User: The target is an N-acetyltransferase domain-containing protein from Chloroflexota: MKIELNLINESHVGEKYVDWLNDYDVVRYTEQRFTHHKESEIKSYVKHILSSESEFLYGIFHEGIHIGNIKIGPINTQHQVADIGYIIGEKTYWGKGVMTEAIRIASGYCKEIYKLKKITAGVYENNKASIKELQNNGFKQEGILRSQVDFEGDRINVLLFGKLL

The starting binder is a nanobody: QVQLQESGGGLVQAGGSLRLSCAVSGSDLGRFSMDWYRQAPGKQRELVASLNVKGMKIYADSVKGRFTITRDNAKNTVYLQMNSLKPEDTAVYYCHAVRLDSSERGYLIEYWGQGTQVTVSS

Here is the predicted structure of the unmutated complex.
């Protein structure tokens, strides 16, 4: 499946994007699950990222359709390292290798455009799909934050992954 | 049609300064991440400094605090200010422009200048 990553702006914040962040299935394994998200707040967040020199919010697109996001940064320019975070908001695109491919493309941008030496990601231990997507992209587990989050009434670990570029 | 032309190289005493310029023609400078690379005799080409479209700068450890990358959008030119020069900075310096081709997944479009010699005498 051919996807494209393009930096987004406030014009990409429409009803679908708002619906993603308010859909528990979409945000279940993220900190976004605790908040009802208003369009104005999401636009303000996107505007903030656009003004940042060290944060890059990409939309994931298939045939011009905005289906998810992947964020790079904040970038630590002293150590040339950044965290990544991602979602696929359109559920019909789940289980089709879209996120694995998006992470691959974003990793290339991190290496070739942003001159990073390493990228990292934190993942809830029960988010099996995300763990596999990272492993398919050559990320390796580097640590465990024990009992880090309350997930639906249980304490769970957060796994720390890294990829050398 | 995109072309990069470096200038400002030359011979300088250790401890001295030079400013390299890279004039971009055939496209707007603002579309590119702009880099300076250098290649010393017998060594591989190495990144010296990078400036992306949002103004984020990266420097090689060997030049941090001594070199500064900047751009002048009105002149369509990127600069490398090189202070406190050392003999180890002797190299051919290359301007490099890179952007994403939005029509190609993971594809980079890149251009290189022809290089300008910097020689630092002890």
């Amino acid at each position: 499946m051919k996807i494209e990553l393009n930096l987004i702006n406030e014009s990409h914040v429409g009803e679908k994007y708002v619906d993603w962040l308010n859909d528990y299935d979409v945000v279940r394994y993220t900190e976004q699950r605790f908040t009802h998200h208003k369009e104005s707040e999401i636009k303000s967040y996107v505007k903030h990222i656009l003004s940042s020199e060290s944060e890059f919010l990409y939309g994931i697109f298939h045939e011009g359709i905005h289906i998810g996001n992947i964020k790079i940064g904040p970038i630590n320019t002293q150590h040339q390292v950044a965290d990544i975070g991602y979602i696929i908001g359109e559920k019909t695109y789940w289980g089709k290798g879209v996120m694995t491919e998006a992470i691959r493309i974003a990793s290339g941008y991190c290496k070739e455009i942003y001159k990073l030496k390493k990228i990292t990601a934190g993942v809830y231990e029960n988010n099996k799909a995300s763990i596999k997507e990272l492993q398919n992209n050559g990320f390796k587990q580097e640590g465990i934050l024990r009992s880090q989050v309350d997930f639906e009434g249980d304490r769970i670990n957060v796994l720390l992954f890294g990829k050398l570029l | 049609q995109v072309q990069l032309q470096e200038s400002g190289g030359g011979l300088v005493q250790a401890g001295g300064s030079l400013r390299l310029s890279c004039a971009v023609s055939g496209s707007d400078l603002g579309r590119f991440s702009m880099d300076w690379y250098r290649q010393a005799p017998g060594k591989q080409r190495e990144l010296v400094a990078s400036l992306n479209v949002k103004g984020m700068k990266i420097y090689a450890d060997s030049v941090k605090g001594r070199f500064t990358i900047t751009r002048d959008n009105a002149k369509n030119t990127v600069y490398l200010q090189m202070n406190s020069l050392k003999p180890e900075d002797t190299a051919v310096y290359y301007c490099h422009a890179v952007r994403l081709d939005s029509s190609e997944r993971g594809y980079l479009i890149e251009y290189w200048g022809q290089g300008t010699q910097v020689t630092v005498s002890s």

How does it sit on the target?

Model: Every structure and binding effect here is computed; none of these binders has been made or tested. Numbering runs sequentially along each chain, without an antibody scheme.

In CDR1, binder D35 forms a salt bridge with target K115, which binder L47 and S50 also flank. In CDR2, K54 hydrogen-bonds to the target backbone at I49, S52 and E55, while binder M56 and I58 rest around target T77. In CDR3, V98, L100 and L108 gather around I113 on a target helix.

User: Is binding better after K57L with I58M, or not?

Model: It's predicted to be worse, so the start remains the baseline. Binder K57 only grazes target T77, while binder I58 lies against target T77 and Q80. The variant has no reliable pose, and neither mutation can be singled out.

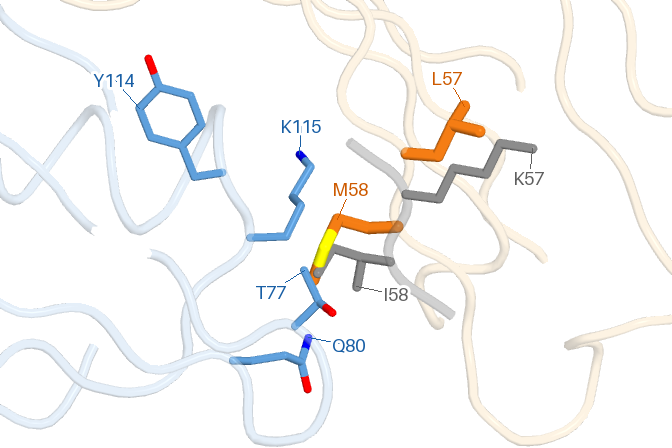
Binder K57L and I58M near target T77, Q80, Y114 and K115, with old side chains gray, new ones orange and target residues blue. Throughout, dashed lines are the polar contacts of just the one model drawn; only those that persist from model to model count as bonds in the text.

User: Might S33R with S103D make this a weaker binder?

Model: Yes, weaker in the prediction. Binder S33 lightly touches target I113, and binder S103 brushes target K2 and E4. Both small serines become charged, but the variant's placement is too uncertain to show what those charges meet.

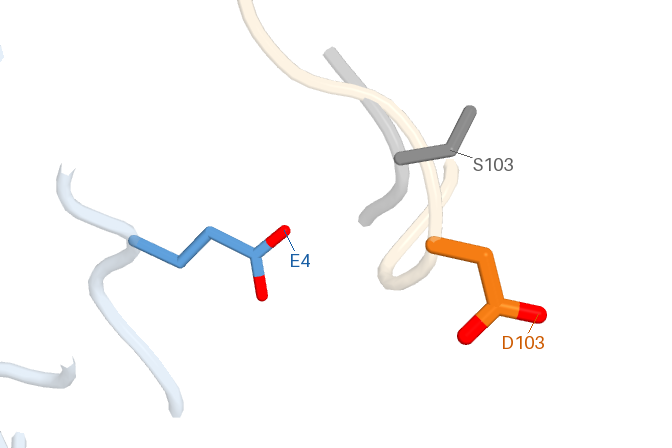
Binder S103D beside target E4, overlaid on the baseline pose.

User: Classify L100P with R105G as affinity-enhancing, affinity-reducing or neutral.

Model: Affinity-reducing, as modelled. Binder L100 nestles against target Y109 and I113, and binder R105 skims target K2, I3, R104 and I105. Proline restricts a backbone and glycine loosens it, so CDR3 may change shape, though no dependable pose confirms that.

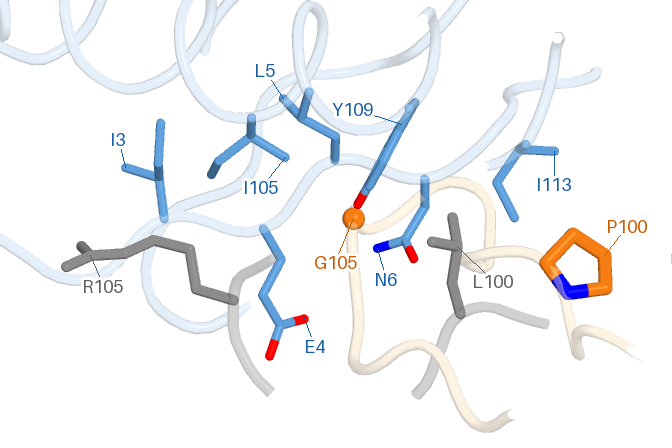
Binder L100P and R105G on the baseline pose, near target I3, I105, Y109 and I113.

User: After S33T with L100P, does the nanobody bind more or less avidly?

Model: Less avidly, the prediction suggests. Both original side chains reach target I113, the serine only marginally. The variant cannot be placed with confidence, so its contacts offer no explanation.

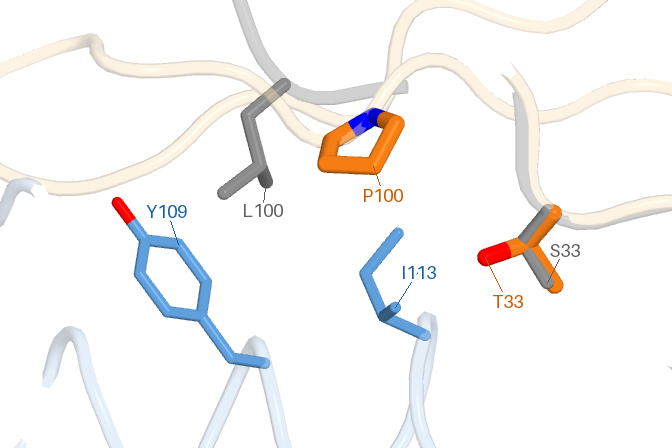
Binder S33T and L100P on the baseline pose, with target Y109 and I113.

User: Does R31L do anything to binding at all?

Model: Yes, it weakens predicted binding. Binder R31, in CDR1, has no consistent target contact, and the leucine variant has no trustworthy pose. The interface doesn't account for this loss.

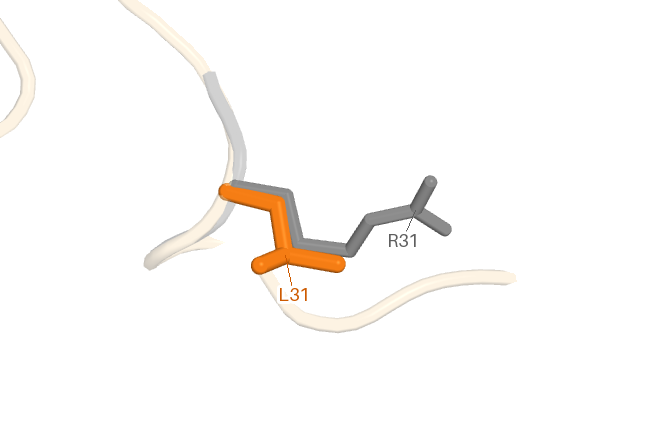
Binder R31L on the baseline pose, with no target residue near enough to draw.

User: True or false: S33G with L108I would boost affinity.

Model: False; computed affinity goes down. Binder L108 leans on target E112 and I113, and binder S33 grazes the latter. Isoleucine branches closer to the backbone and may fit less well, but with two mutations and no clear pose, that is conjecture.

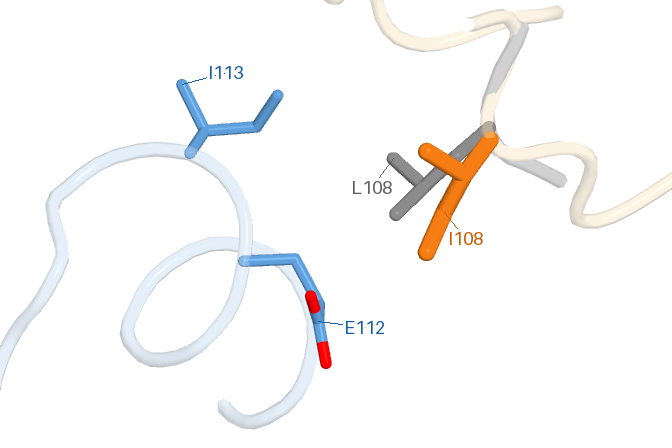
Binder L108I on the baseline pose, beside target E112 and I113.

User: Is binding better after N52L with V53I, or not?

Model: Better, yes, by prediction, and this becomes the baseline. In CDR2, N52 hardly reaches target Y114, whereas leucine settles against it. Binder position 53 makes no lasting contact either way. Nearby, binder K54 gains contact with target E53, and binder M56 with target S54. A nonpolar side chain plausibly suits the tyrosine ring better than an amide, although neither mutation is isolated.

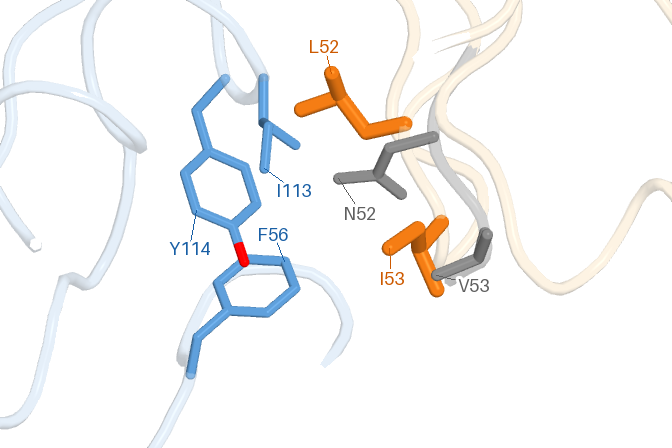
Binder N52L and V53I with target F56, I113 and Y114.

User: Could you tell me whether S33I with M56Y makes it a weaker binder?

Model: Yes, it's predicted to be far weaker. In this baseline, binder S33 hydrogen-bonds to the backbone of target I113, and binder M56 fits among target E53, S54, I75 and T77. Isoleucine lacks the hydroxyl and tyrosine may be too bulky, but no reliable pose supports either explanation.

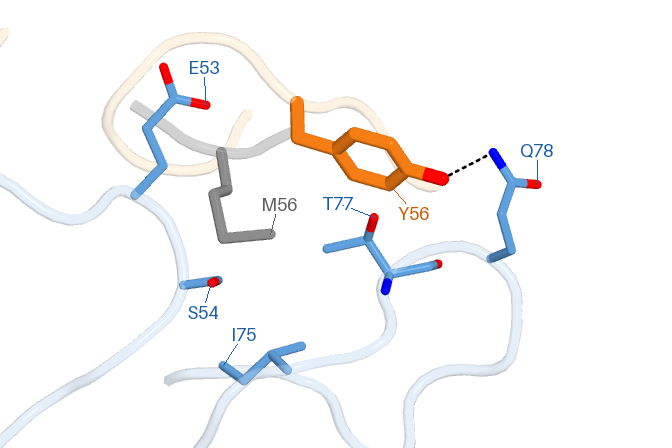
Binder M56Y among target E53, S54, I75, T77 and Q78.

User: Is R99W affinity-enhancing, affinity-reducing or neutral?

Model: About neutral in the prediction, so the baseline stands. Binder R99, in CDR3, just brushes target I113, and tryptophan finds no steady partner. Binder M56 gains contact with target F56, while binder R105 approaches the likewise positive target K2; those effects may offset each other.

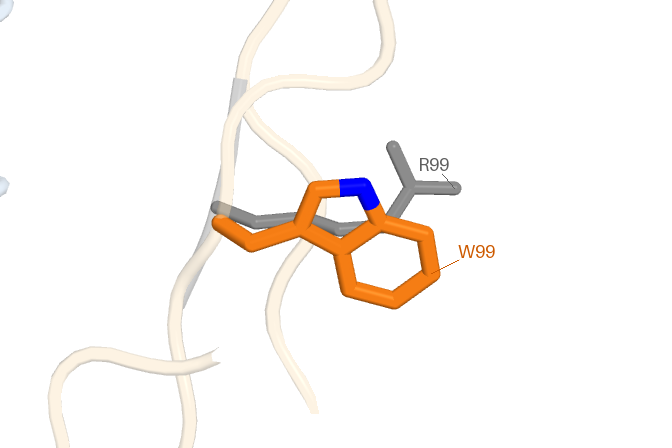
Binder R99W, with no target residue within drawing range.

User: After I58S with R105W, is binding more or less avid?

Model: Far less avid, as computed. Binder I58 contacts target T77, Q80 and K115. Binder R105 forms a salt bridge with target E101, though it also lies near target R104. Losing nonpolar bulk and a charge pair could both hurt, but the variant's pose is unresolved.

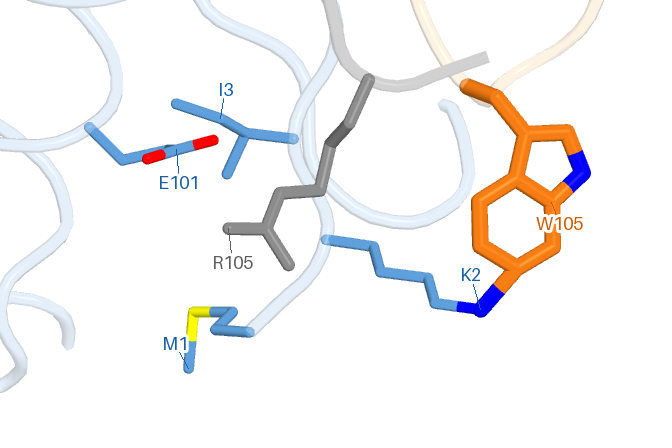
Binder R105W near target M1, K2, I3 and E101.

User: Does L100P alone do anything to binding?

Model: Yes, it greatly strengthens predicted binding and joins the baseline. Binder L100 rests only on target Y109 here, while proline reaches both Y109 and I113. Binder S102 gains contact with target E4, and binder Y107 gains contact with target I105 and a backbone hydrogen bond to target Y109. Proline may hold CDR3 in a shape that fits. The earlier losses with it involve other mutations and a different baseline, so context seems to matter.

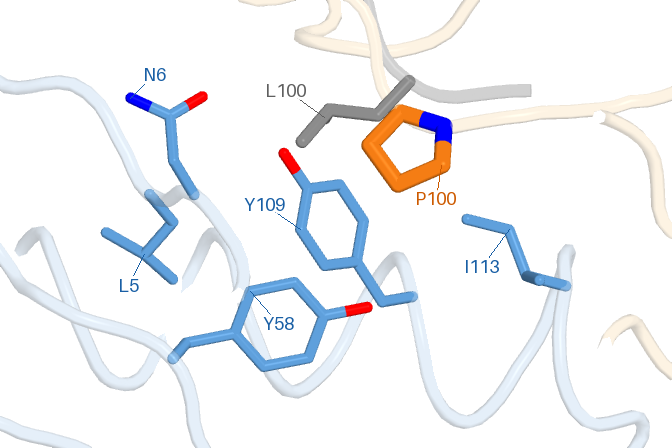
Binder L100P with target L5, N6, Y58, Y109 and I113.

User: True or false: I58L would raise affinity.

Model: False; predicted affinity stays about level, and I58 is kept. The isoleucine touches target T77, Q80 and K115, whereas leucine retains only K115. A similar nonpolar side chain apparently suffices in this setting.

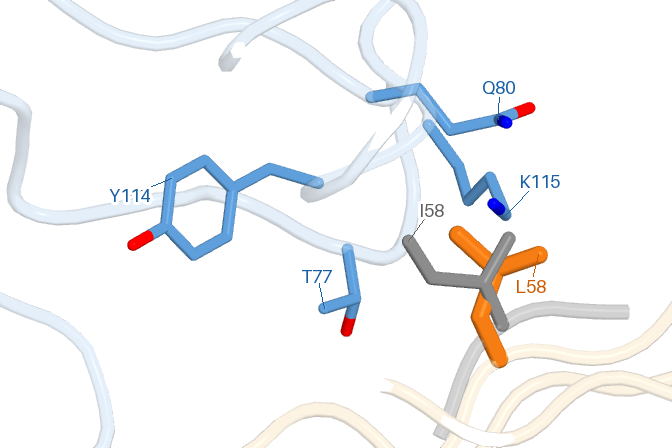
Binder I58L near target T77, Q80, Y114 and K115.

User: Is binding better after S33V with M56I, or not?

Model: No, it's modelled as worse. Binder V33 still touches target I113 but cannot make serine's hydrogen bond. Binder I56 keeps target T77 while giving up E53 and S54. Binder K54 also loses its bonds to the target backbone at I49 and E55, and binder I58 leaves target T77. Either mutation could contribute.

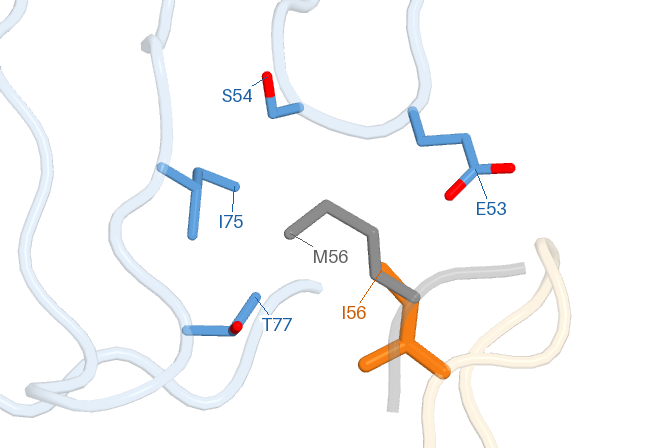
Binder M56I with target E53, S54, I75 and T77.

User: I wonder whether S33T with S103D makes this a weaker binder.

Model: Not weaker, just about equivalent in the prediction, so the baseline holds. Binder T33 preserves serine's contact and hydrogen bond with target I113. Binder S103 has no steady partner, and aspartate merely grazes target E4. Binder S102 loses target E4, and binder Y107 loses target I105 and Y109; the contacts don't explain why this costs so little.

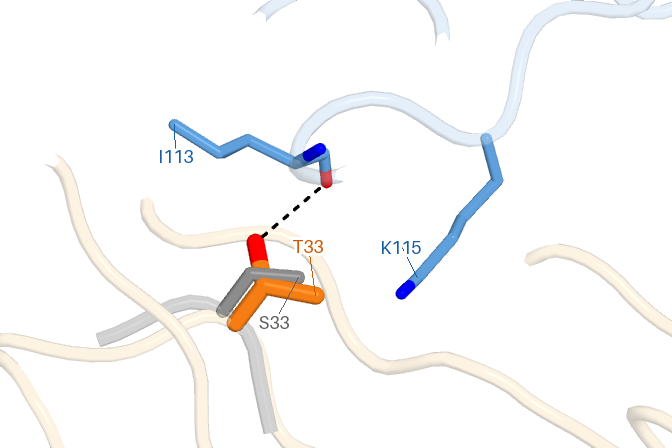
Binder S33T beside target I113 and K115.

User: Classify S33T with M56L as enhancing, reducing or neutral for affinity.

Model: Enhancing, by prediction, and both mutations enter the baseline. Binder T33 keeps the hydrogen bond to target I113, and binder L56 meets target E53, S54 and T77 just as methionine does. The unchanged partners don't explain the gain. Less flexible side chains might fit more snugly, but neither mutation can take sole credit.

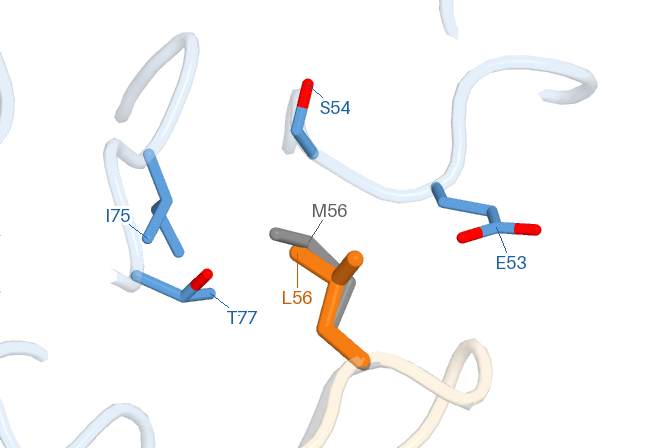
Binder M56L among target E53, S54, I75 and T77.

User: After R99I with Y107W, does it bind more or less avidly?

Model: Far less avidly, the prediction indicates, and the pose shifts. Binder Y107 lies against target K2 and I105, hydrogen-bonds to the backbone of target I3, and uses its own backbone to bond to target Y109. Tryptophan holds none of these contacts. Binder R99 only skims target I113, and isoleucine has no steady contact. Losing the tyrosine seems the likelier cause, though it isn't isolated.

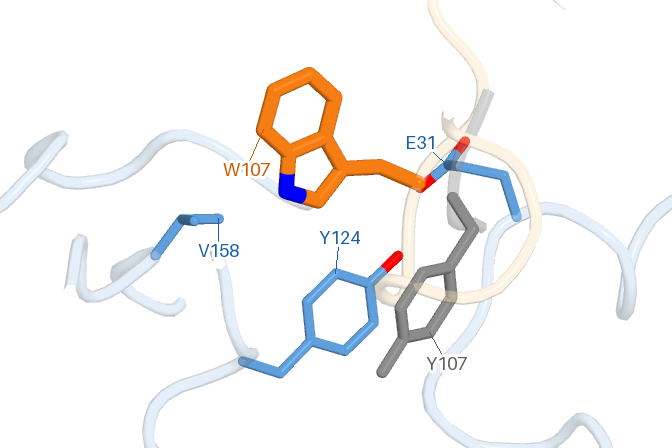
Binder Y107W with target E31, Y124 and V158, the baseline binder overlaid on the variant's pose.

User: Does I53E with I58L do anything to binding?

Model: Yes, it sharply weakens predicted binding, leaving no credible pose. Binder I53 has no steady target contact, while binder I58 touches target T77, Q80 and K115. Since I58L alone is about neutral on an earlier baseline, suspicion falls on the new charge or the combination.

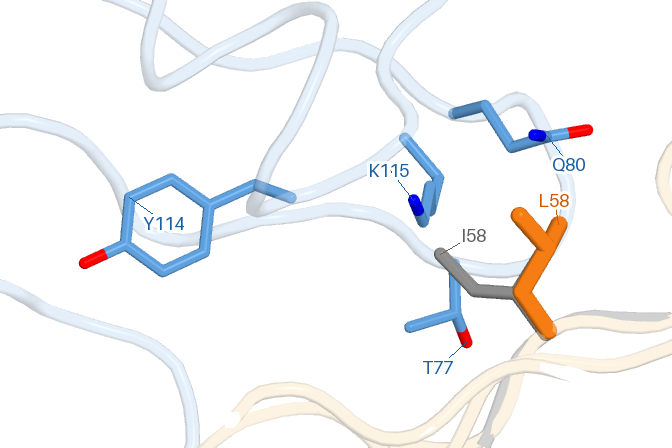
Binder I58L on the baseline pose, near target T77, Q80, Y114 and K115.

User: Which design comes out best overall?

Model: The one carrying S33T, N52L, V53I, M56L and L100P. It has a confidently modelled interface and is predicted to bind far better than the start.

Its sequence is: QVQLQESGGGLVQAGGSLRLSCAVSGSDLGRFTMDWYRQAPGKQRELVASLLIKGLKIYADSVKGRFTITRDNAKNTVYLQMNSLKPEDTAVYYCHAVRPDSSERGYLIEYWGQGTQVTVSS

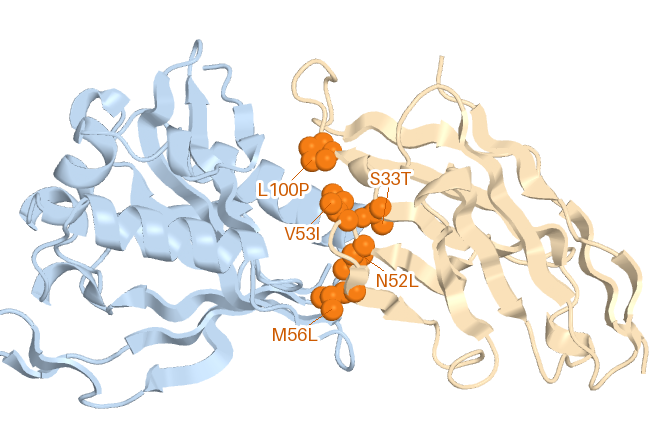
The whole final complex, with the target pale blue, the binder pale orange and side chains that differ from the start as orange spheres.

User: What does this target want from a binder?

Model: The predictions favor nonpolar cover over target Y109, I113 and Y114, supplied by binder L52, V98, P100 and L108, with the proline paying off once L52 and I53 are present. Around target T77, they favor medium-sized aliphatic side chains, such as binder L56 and I58.

They also favor specific polar anchors: binder D35 for target K115, binder K54 for the target backbone at I49, S52 and E55, a small hydroxyl-bearing residue at binder 33 for the backbone of target I113, and binder Y107 linking the target's N-terminus to its helix.

On the binder, they argue against losing the hydroxyl at 33, tyrosine or isoleucine at 56, serine at 58, glutamate at 53 and tryptophan at 107, though each warning comes from paired mutations. They also favor keeping binder R31, where leucine alone lowers predicted binding even though the arginine makes no steady target contact.